The target is an RCK N-terminal domain-containing protein from Cyanophyceae. Its binding site combines a short stretch of helix with strands and loops, presenting both charged and nonpolar side chains.

Target sequence: MAKLHQVNSSDKLLRWLHPGQFDWDEKRPTSAAFKDDEMSVDILCLTTIEESYDRAKKIGKNAVVSIPAELVIEKGLEVKHDPVDGNDAHAVILGKKTKSIAKFLATNCEVEIYPSKDEPS

The binder is a 117-residue nanobody (VHH), which starts as: QLQLVESGGGLVQAGGSLRLSCTASGSTNAMGWFRQGPGKEREFVASINWSGDDIYYVDSVKGRFTISRDNAKNTLYLQMNSLKSEDTAVYYCAAGRNLDVIARLHWGKGTRVTVSS

Here is the predicted structure of the unmutated complex.
Amino acid sequence: MAKLHQVNSSDKLLRWLHPGQFDWDEKRPTSAAFKDDEMSVDILCLTTIEESYDRAKKIGKNAVVSIPAELVIEKGLEVKHDPVDGNDAHAVILGKKTKSIAKFLATNCEVEIYPSKDEPS
Amino acid sequence: QLQLVESGGGLVQAGGSLRLSCTASGSTNAMGWFRQGPGKEREFVASINWSGDDIYYVDSVKGRFTISRDNAKNTLYLQMNSLKSEDTAVYYCAAGRNLDVIARLHWGKGTRVTVSS
């Protein structure tokens, strides 16, 4: 069993977006992307953006953003490394994401891979 | 072991409608539909969470398909309207705590939908 990574404030976390979770006017995710109670992310230092995106596409996600772990911890949320078969970088952000927290994360992330604009939504 | 049983597939003319059902042997937070067309990889179709306030569709089915669930019956539905030949596929029910973790999903055996012109 691989040793678990202890997530710290210098880590970056990759969040996958569904189609429709991206606001083209604001050029950022909608807050809907950050509402899950056990919110799946990839720990960036354990993967690459392209490897994470390849996994995301398999389940219909079309964009990737990164979130500084510092901001997640600042909001009182816990990040736990949770490796799964086929994704050693998987982690979960635990705790209730209020509407305020979800919007804070949505406005303070960086877009790593934009959704395609070739197809209408 | 969580069991998922799909039903409602069949042969239908283009422009027609079908309603798929998936009955689960227990409750789970996330449920969804995937499909696999001839010679293609399995692809995401739609997903829904327990409360029904997080619903997502692949772009090719938006406005035509509606996912819903009845939590008292542990049953997931997919209403498919305005069917096209490219919707021909085996449709699979999937369930888990969230659909982001494909390795932890439970899968049904699938139900076949054939759309003829």

Residues are numbered sequentially along each chain, not by an antibody scheme. All structures and outcomes here are computed rather than measured, and real binding may differ.

The first variant changes the binder's L to I at position 99 and V to S at position 101. L99 only grazes target I59, while V101 rests against target V84 and H90. With these edits, predicted binding weakens sharply, and no reliable pose emerges. Lost nonpolar contact at position 101 is a plausible cause, though the edits are not separated. The starting design remains the current lead.

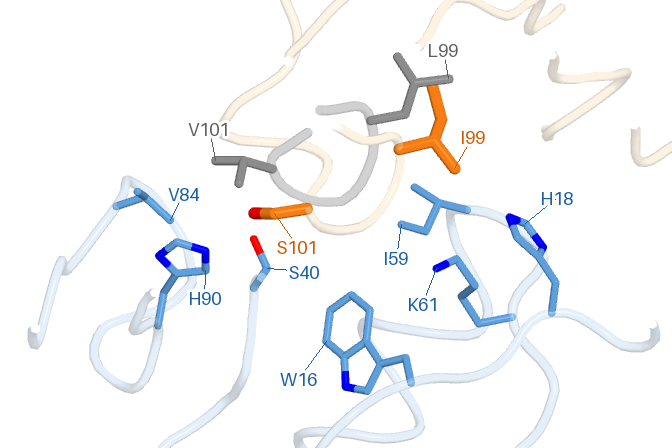
L to I at position 99 and V to S at position 101 (old side chains gray, new orange), with target residues including I59, V84 and H90 in blue. The close-ups each come from a single predicted structure, whose polar contacts are dashed; the discussion ignores those that don't recur across predictions.

Changing L to M at position 99 replaces the same marginal contact with target I59. The edit is predicted to leave binding about unchanged and is not kept. Methionine also just brushes I59, apparently offering nothing new.

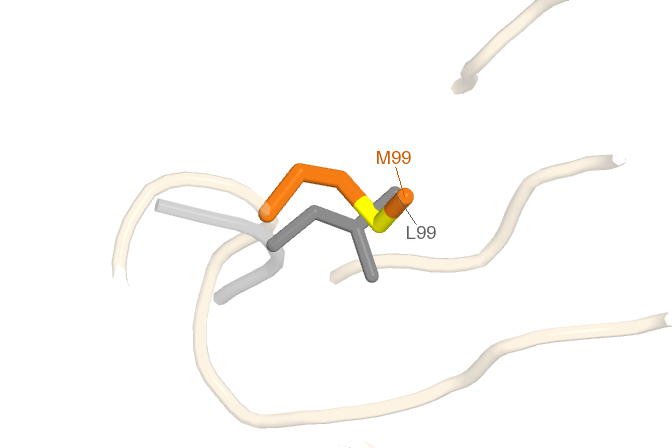
L to M at position 99, with no target residue close enough to draw.

N to T at position 98 replaces an asparagine that hydrogen-bonds to target S40. Once this edit is made, the binder is expected to grip more tightly, and it becomes the current lead. T98 has no consistent target contact, so the contacts do not explain the gain.

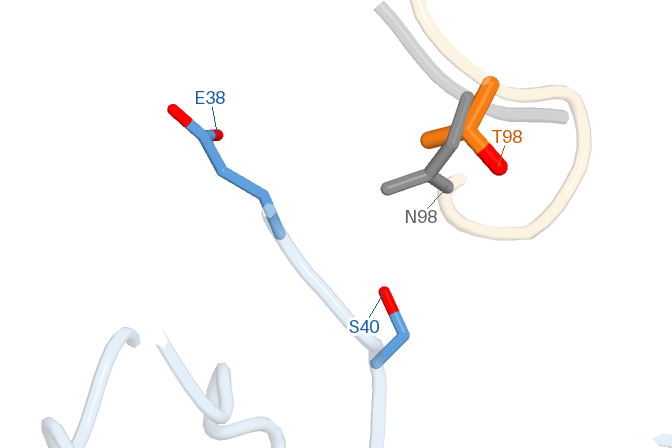
N to T at position 98, beside target E38 and S40.

L to V at position 99 shortens the side chain that skims target I59. Carrying it, the binder forms a weaker predicted interaction than the current lead. V99 still skims I59, and binder D59 gains contact with target P120, but binder F34, Y56 and D100 lose packing against target I59, Q21 and S40, respectively. Branching near the backbone may shift the loop.

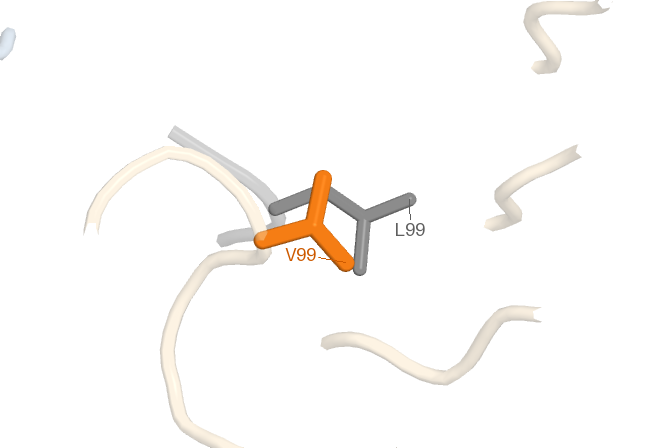
L to V at position 99, with no target residue within drawing range.

V to T at position 101 puts a hydroxyl where valine meets target V84 and H90. In the prediction, this variant falls far below the current lead. Threonine keeps both contacts and adds hydrogen bonds to target S40 and H90, while binder A103 reaches target V84. The new bonds may not repay the cost of stripping water from the hydroxyl.

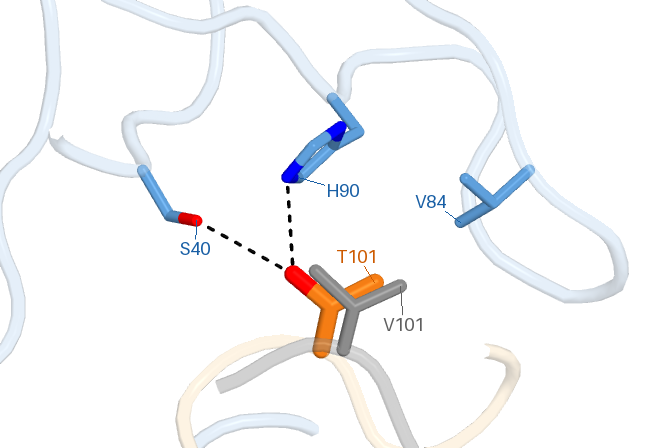
V to T at position 101, among target S40, V84 and H90.

The next variant pairs R to K at position 97 with L to M at position 99. R97 lies against target E38 and forms a salt bridge with it, while L99 grazes target I59. With both edits, predicted binding improves, and the pair is carried forward. K97 and M99 keep those contacts, binder D54 gains a hydrogen bond to target H18, and binder Y56 leaves target Q21. Methionine's earlier neutrality hints that lysine matters, but neither edit is isolated in this background.

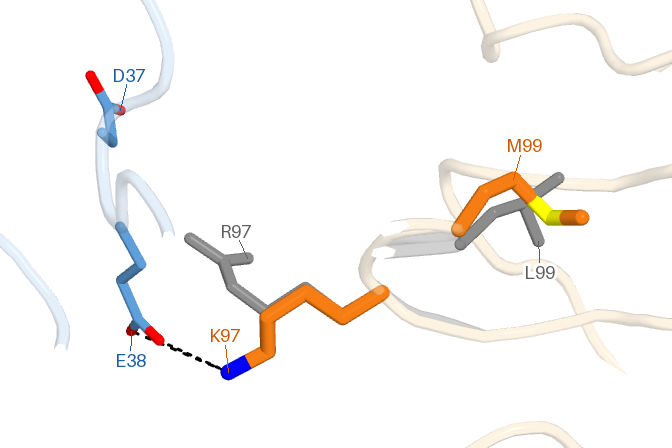
R to K at position 97 and L to M at position 99, with target D37 and E38.

A to L at position 103 enlarges a residue nestled against target V84 and D85. The edit greatly weakens predicted binding. No dependable pose results, possibly because there is little room beyond alanine's methyl group.

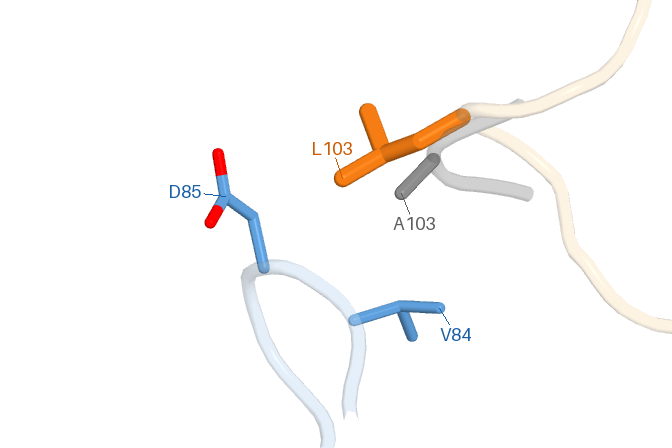
A to L at position 103, next to target V84 and D85.

Y to S at position 56 comes with D to E at position 100. Y56 contacts target H18 and G60. D100 forms salt bridges with target R15 and K61, touches target S40 and sits near the like-charged target D36. Once both edits are made, the binder is expected to hold more loosely than the current lead. S56 retains only H18, while E100 keeps the aspartate's contacts and adds packing against target I59 and K61. Either the missing ring or the longer acid could be responsible.

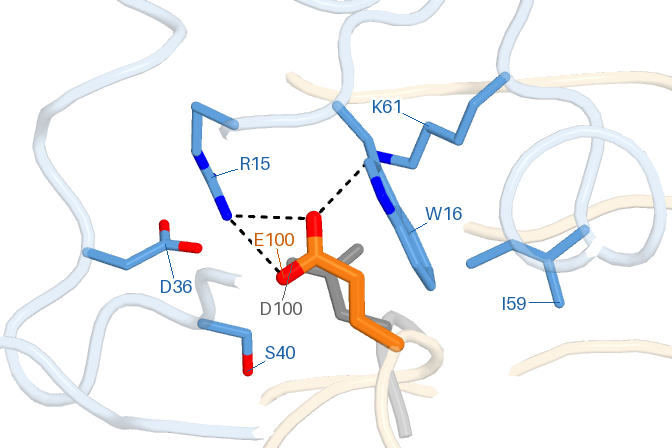
D to E at position 100, with target residues including R15, D36 and K61.

Another variant combines V to F at position 101 with R to W at position 104. V101 touches target V84 and H90, and R104 lies on V84 while forming a salt bridge with target D82. Carrying both aromatics, the binder has a far weaker modelled interaction and no credible pose. Crowding and the lost charge may both contribute.

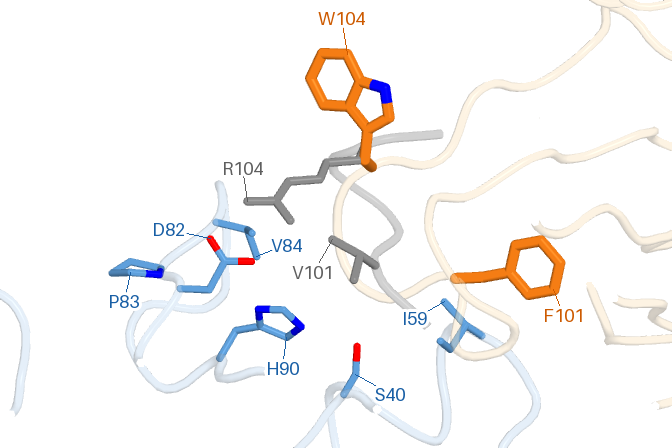
V to F at position 101 and R to W at position 104, near target D82, V84 and H90.

K to A at position 97 removes the charge paired with target E38, while V to L at position 101 lengthens the residue facing target V84 and H90. The pair is predicted to underperform the current lead by a wide margin. The binder cannot be placed with confidence, perhaps through loss of the salt bridge, a poor fit for leucine, or both.

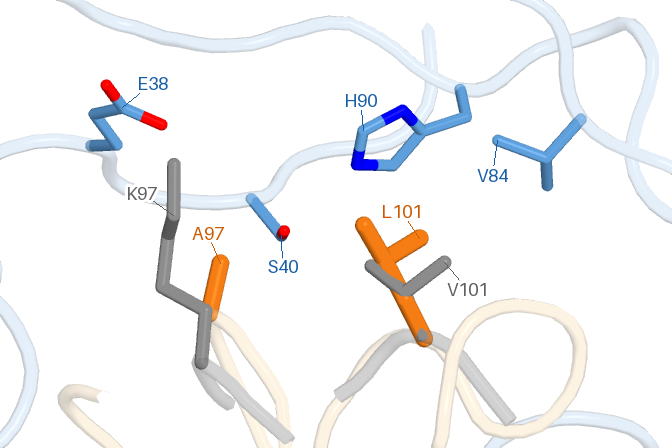
K to A at position 97 and V to L at position 101, near target E38, V84 and H90.

D to Q at position 100 neutralizes the acid that bridges target R15 and K61. With this edit, computed binding drops steeply. Glutamine hydrogen-bonds to R15 and touches target W16, S40 and I59, but both salt bridges vanish, and binder A103 loses target D85. Negative charge seems valuable here despite nearby target D36.

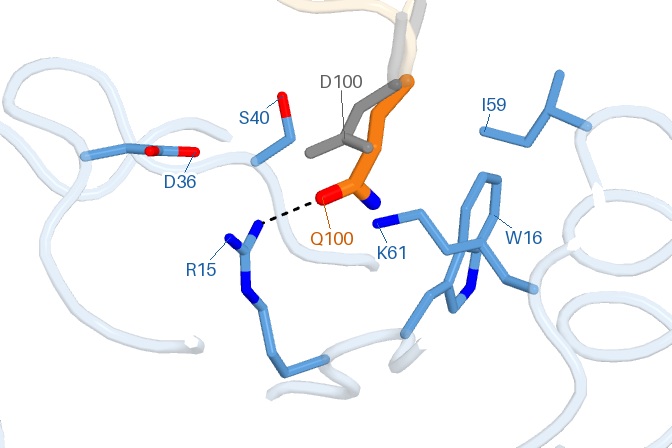
D to Q at position 100, with target residues including R15, W16 and K61.

Y to R at position 56 replaces the ring lying against target H18 and G60. The edit markedly weakens predicted binding. Arginine contacts only H18, suggesting that a flexible, charged chain cannot substitute for the ring's broad surface.

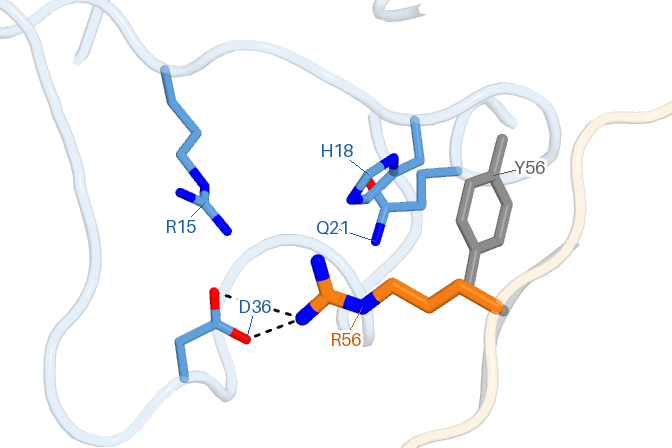
Y to R at position 56, with the old binder laid onto the new pose, near target R15, H18, Q21 and D36.

A to Y at position 103 puts a ring where a methyl group meets target V84 and D85. Once it is made, the expected grip is far looser than the current lead's. Tyrosine touches target D85 and G86 but loses V84, while binder D100 gains target W16. As with leucine, excess bulk is the likely problem.

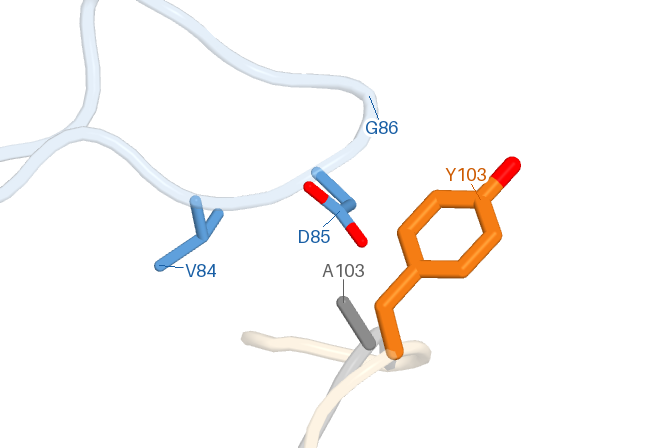
A to Y at position 103, beside target V84, D85 and G86.

D to E at position 100 and R to K at position 104 preserve the charges paired with target R15 and K61 and with target D82, respectively. Carrying both, the binder forms a weaker predicted interaction than the current lead. The salt bridges survive, but lysine lacks arginine's contact with target V84. Binder D54 loses its hydrogen bond to target H18 as binder Y56 regains one to target Q21. Shape appears to matter alongside charge, though neither edit can be singled out.

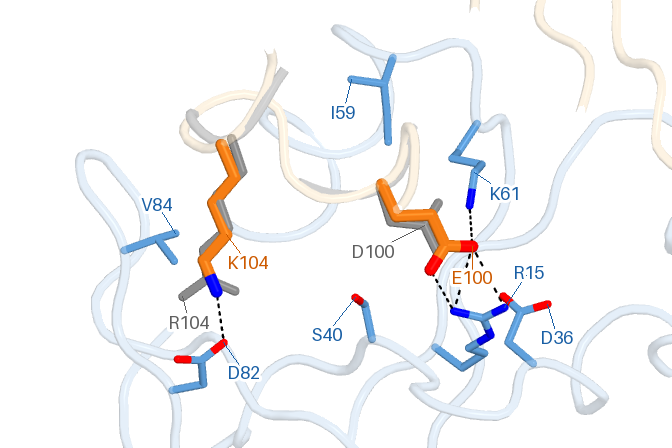
D to E at position 100 and R to K at position 104, near target R15, K61, D82 and V84.

S to H at position 47 alters a framework residue with no persistent target contact. This variant is predicted to outperform the current lead and replaces it. H47 makes no lasting contact either, but binder M99 now settles against target I59. The benefit may be indirect, through support of the binding loop.

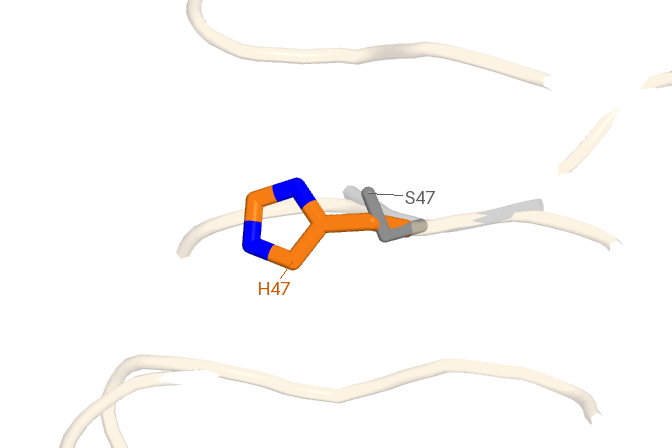
S to H at position 47, with no target residue near enough to show.

Y to A at position 56 removes a side chain that now touches target H18, G60 and K61 and hydrogen-bonds to the backbone of target I59. With this edit, predicted binding weakens greatly. Alanine keeps only H18, binder M99 loses its packing against I59, and binder D54 comes close to the like-charged target D36. The ring probably helps seat this side of the interface.

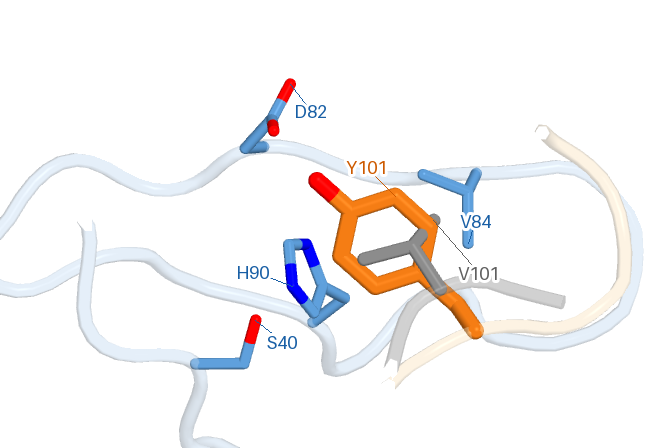
V to Y at position 101, among target S40, D82, V84 and H90.

Against that same current lead, and in the variant that directly precedes this alanine edit, V to Y at position 101 replaces the valine lying against target V84 and H90. The edit severely weakens predicted binding. Tyrosine keeps H90 but loses V84, consistent with a site suited to a compact nonpolar group. Neither variant is carried forward.

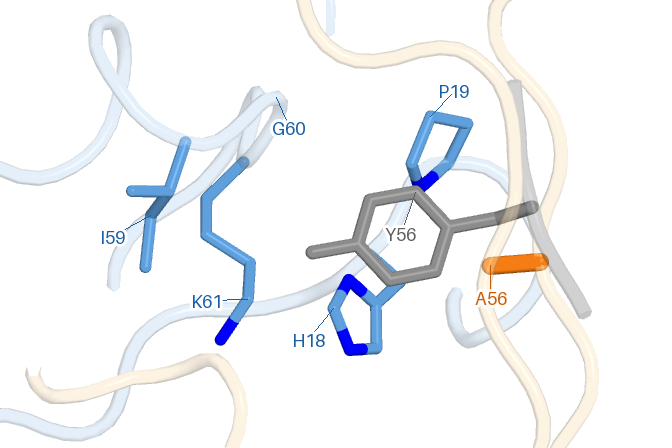
Y to A at position 56, with target residues including H18, I59, G60 and K61.

The best design overall carries S to H at position 47, R to K at position 97, N to T at position 98 and L to M at position 99. It is predicted to bind far better than the start, with a confidently modelled interface.

Final sequence: QLQLVESGGGLVQAGGSLRLSCTASGSTNAMGWFRQGPGKEREFVAHINWSGDDIYYVDSVKGRFTISRDNAKNTLYLQMNSLKSEDTAVYYCAAGKTMDVIARLHWGKGTRVTVSS

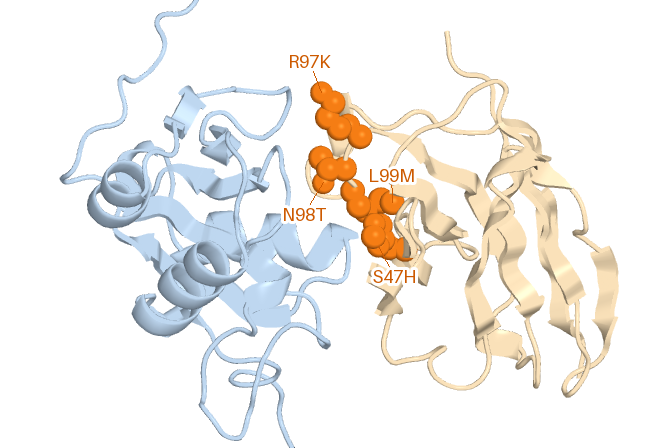
The final complex, with the target pale blue, the binder pale orange and side chains that differ from the start as orange spheres.

The predictions favor an interface carried by binder positions 97 to 104, with tyrosine at position 56 covering target H18 and the stretch from I59 to K61. They favor a positive side chain at 97 for target E38, aspartate at 100 for target R15 and K61, and arginine at 104 for target D82. Close packing suits valine at 101 against target V84 and H90 and alanine at 103 against target V84 and D85, while binder F44, M99 and I102 gather around target I59. Histidine at 47 and threonine at 98 appear to help indirectly. The predictions disfavor polarity or bulk at 101, larger residues at 103, valine at 99, a neutral residue at 100 and removal of the ring at 56.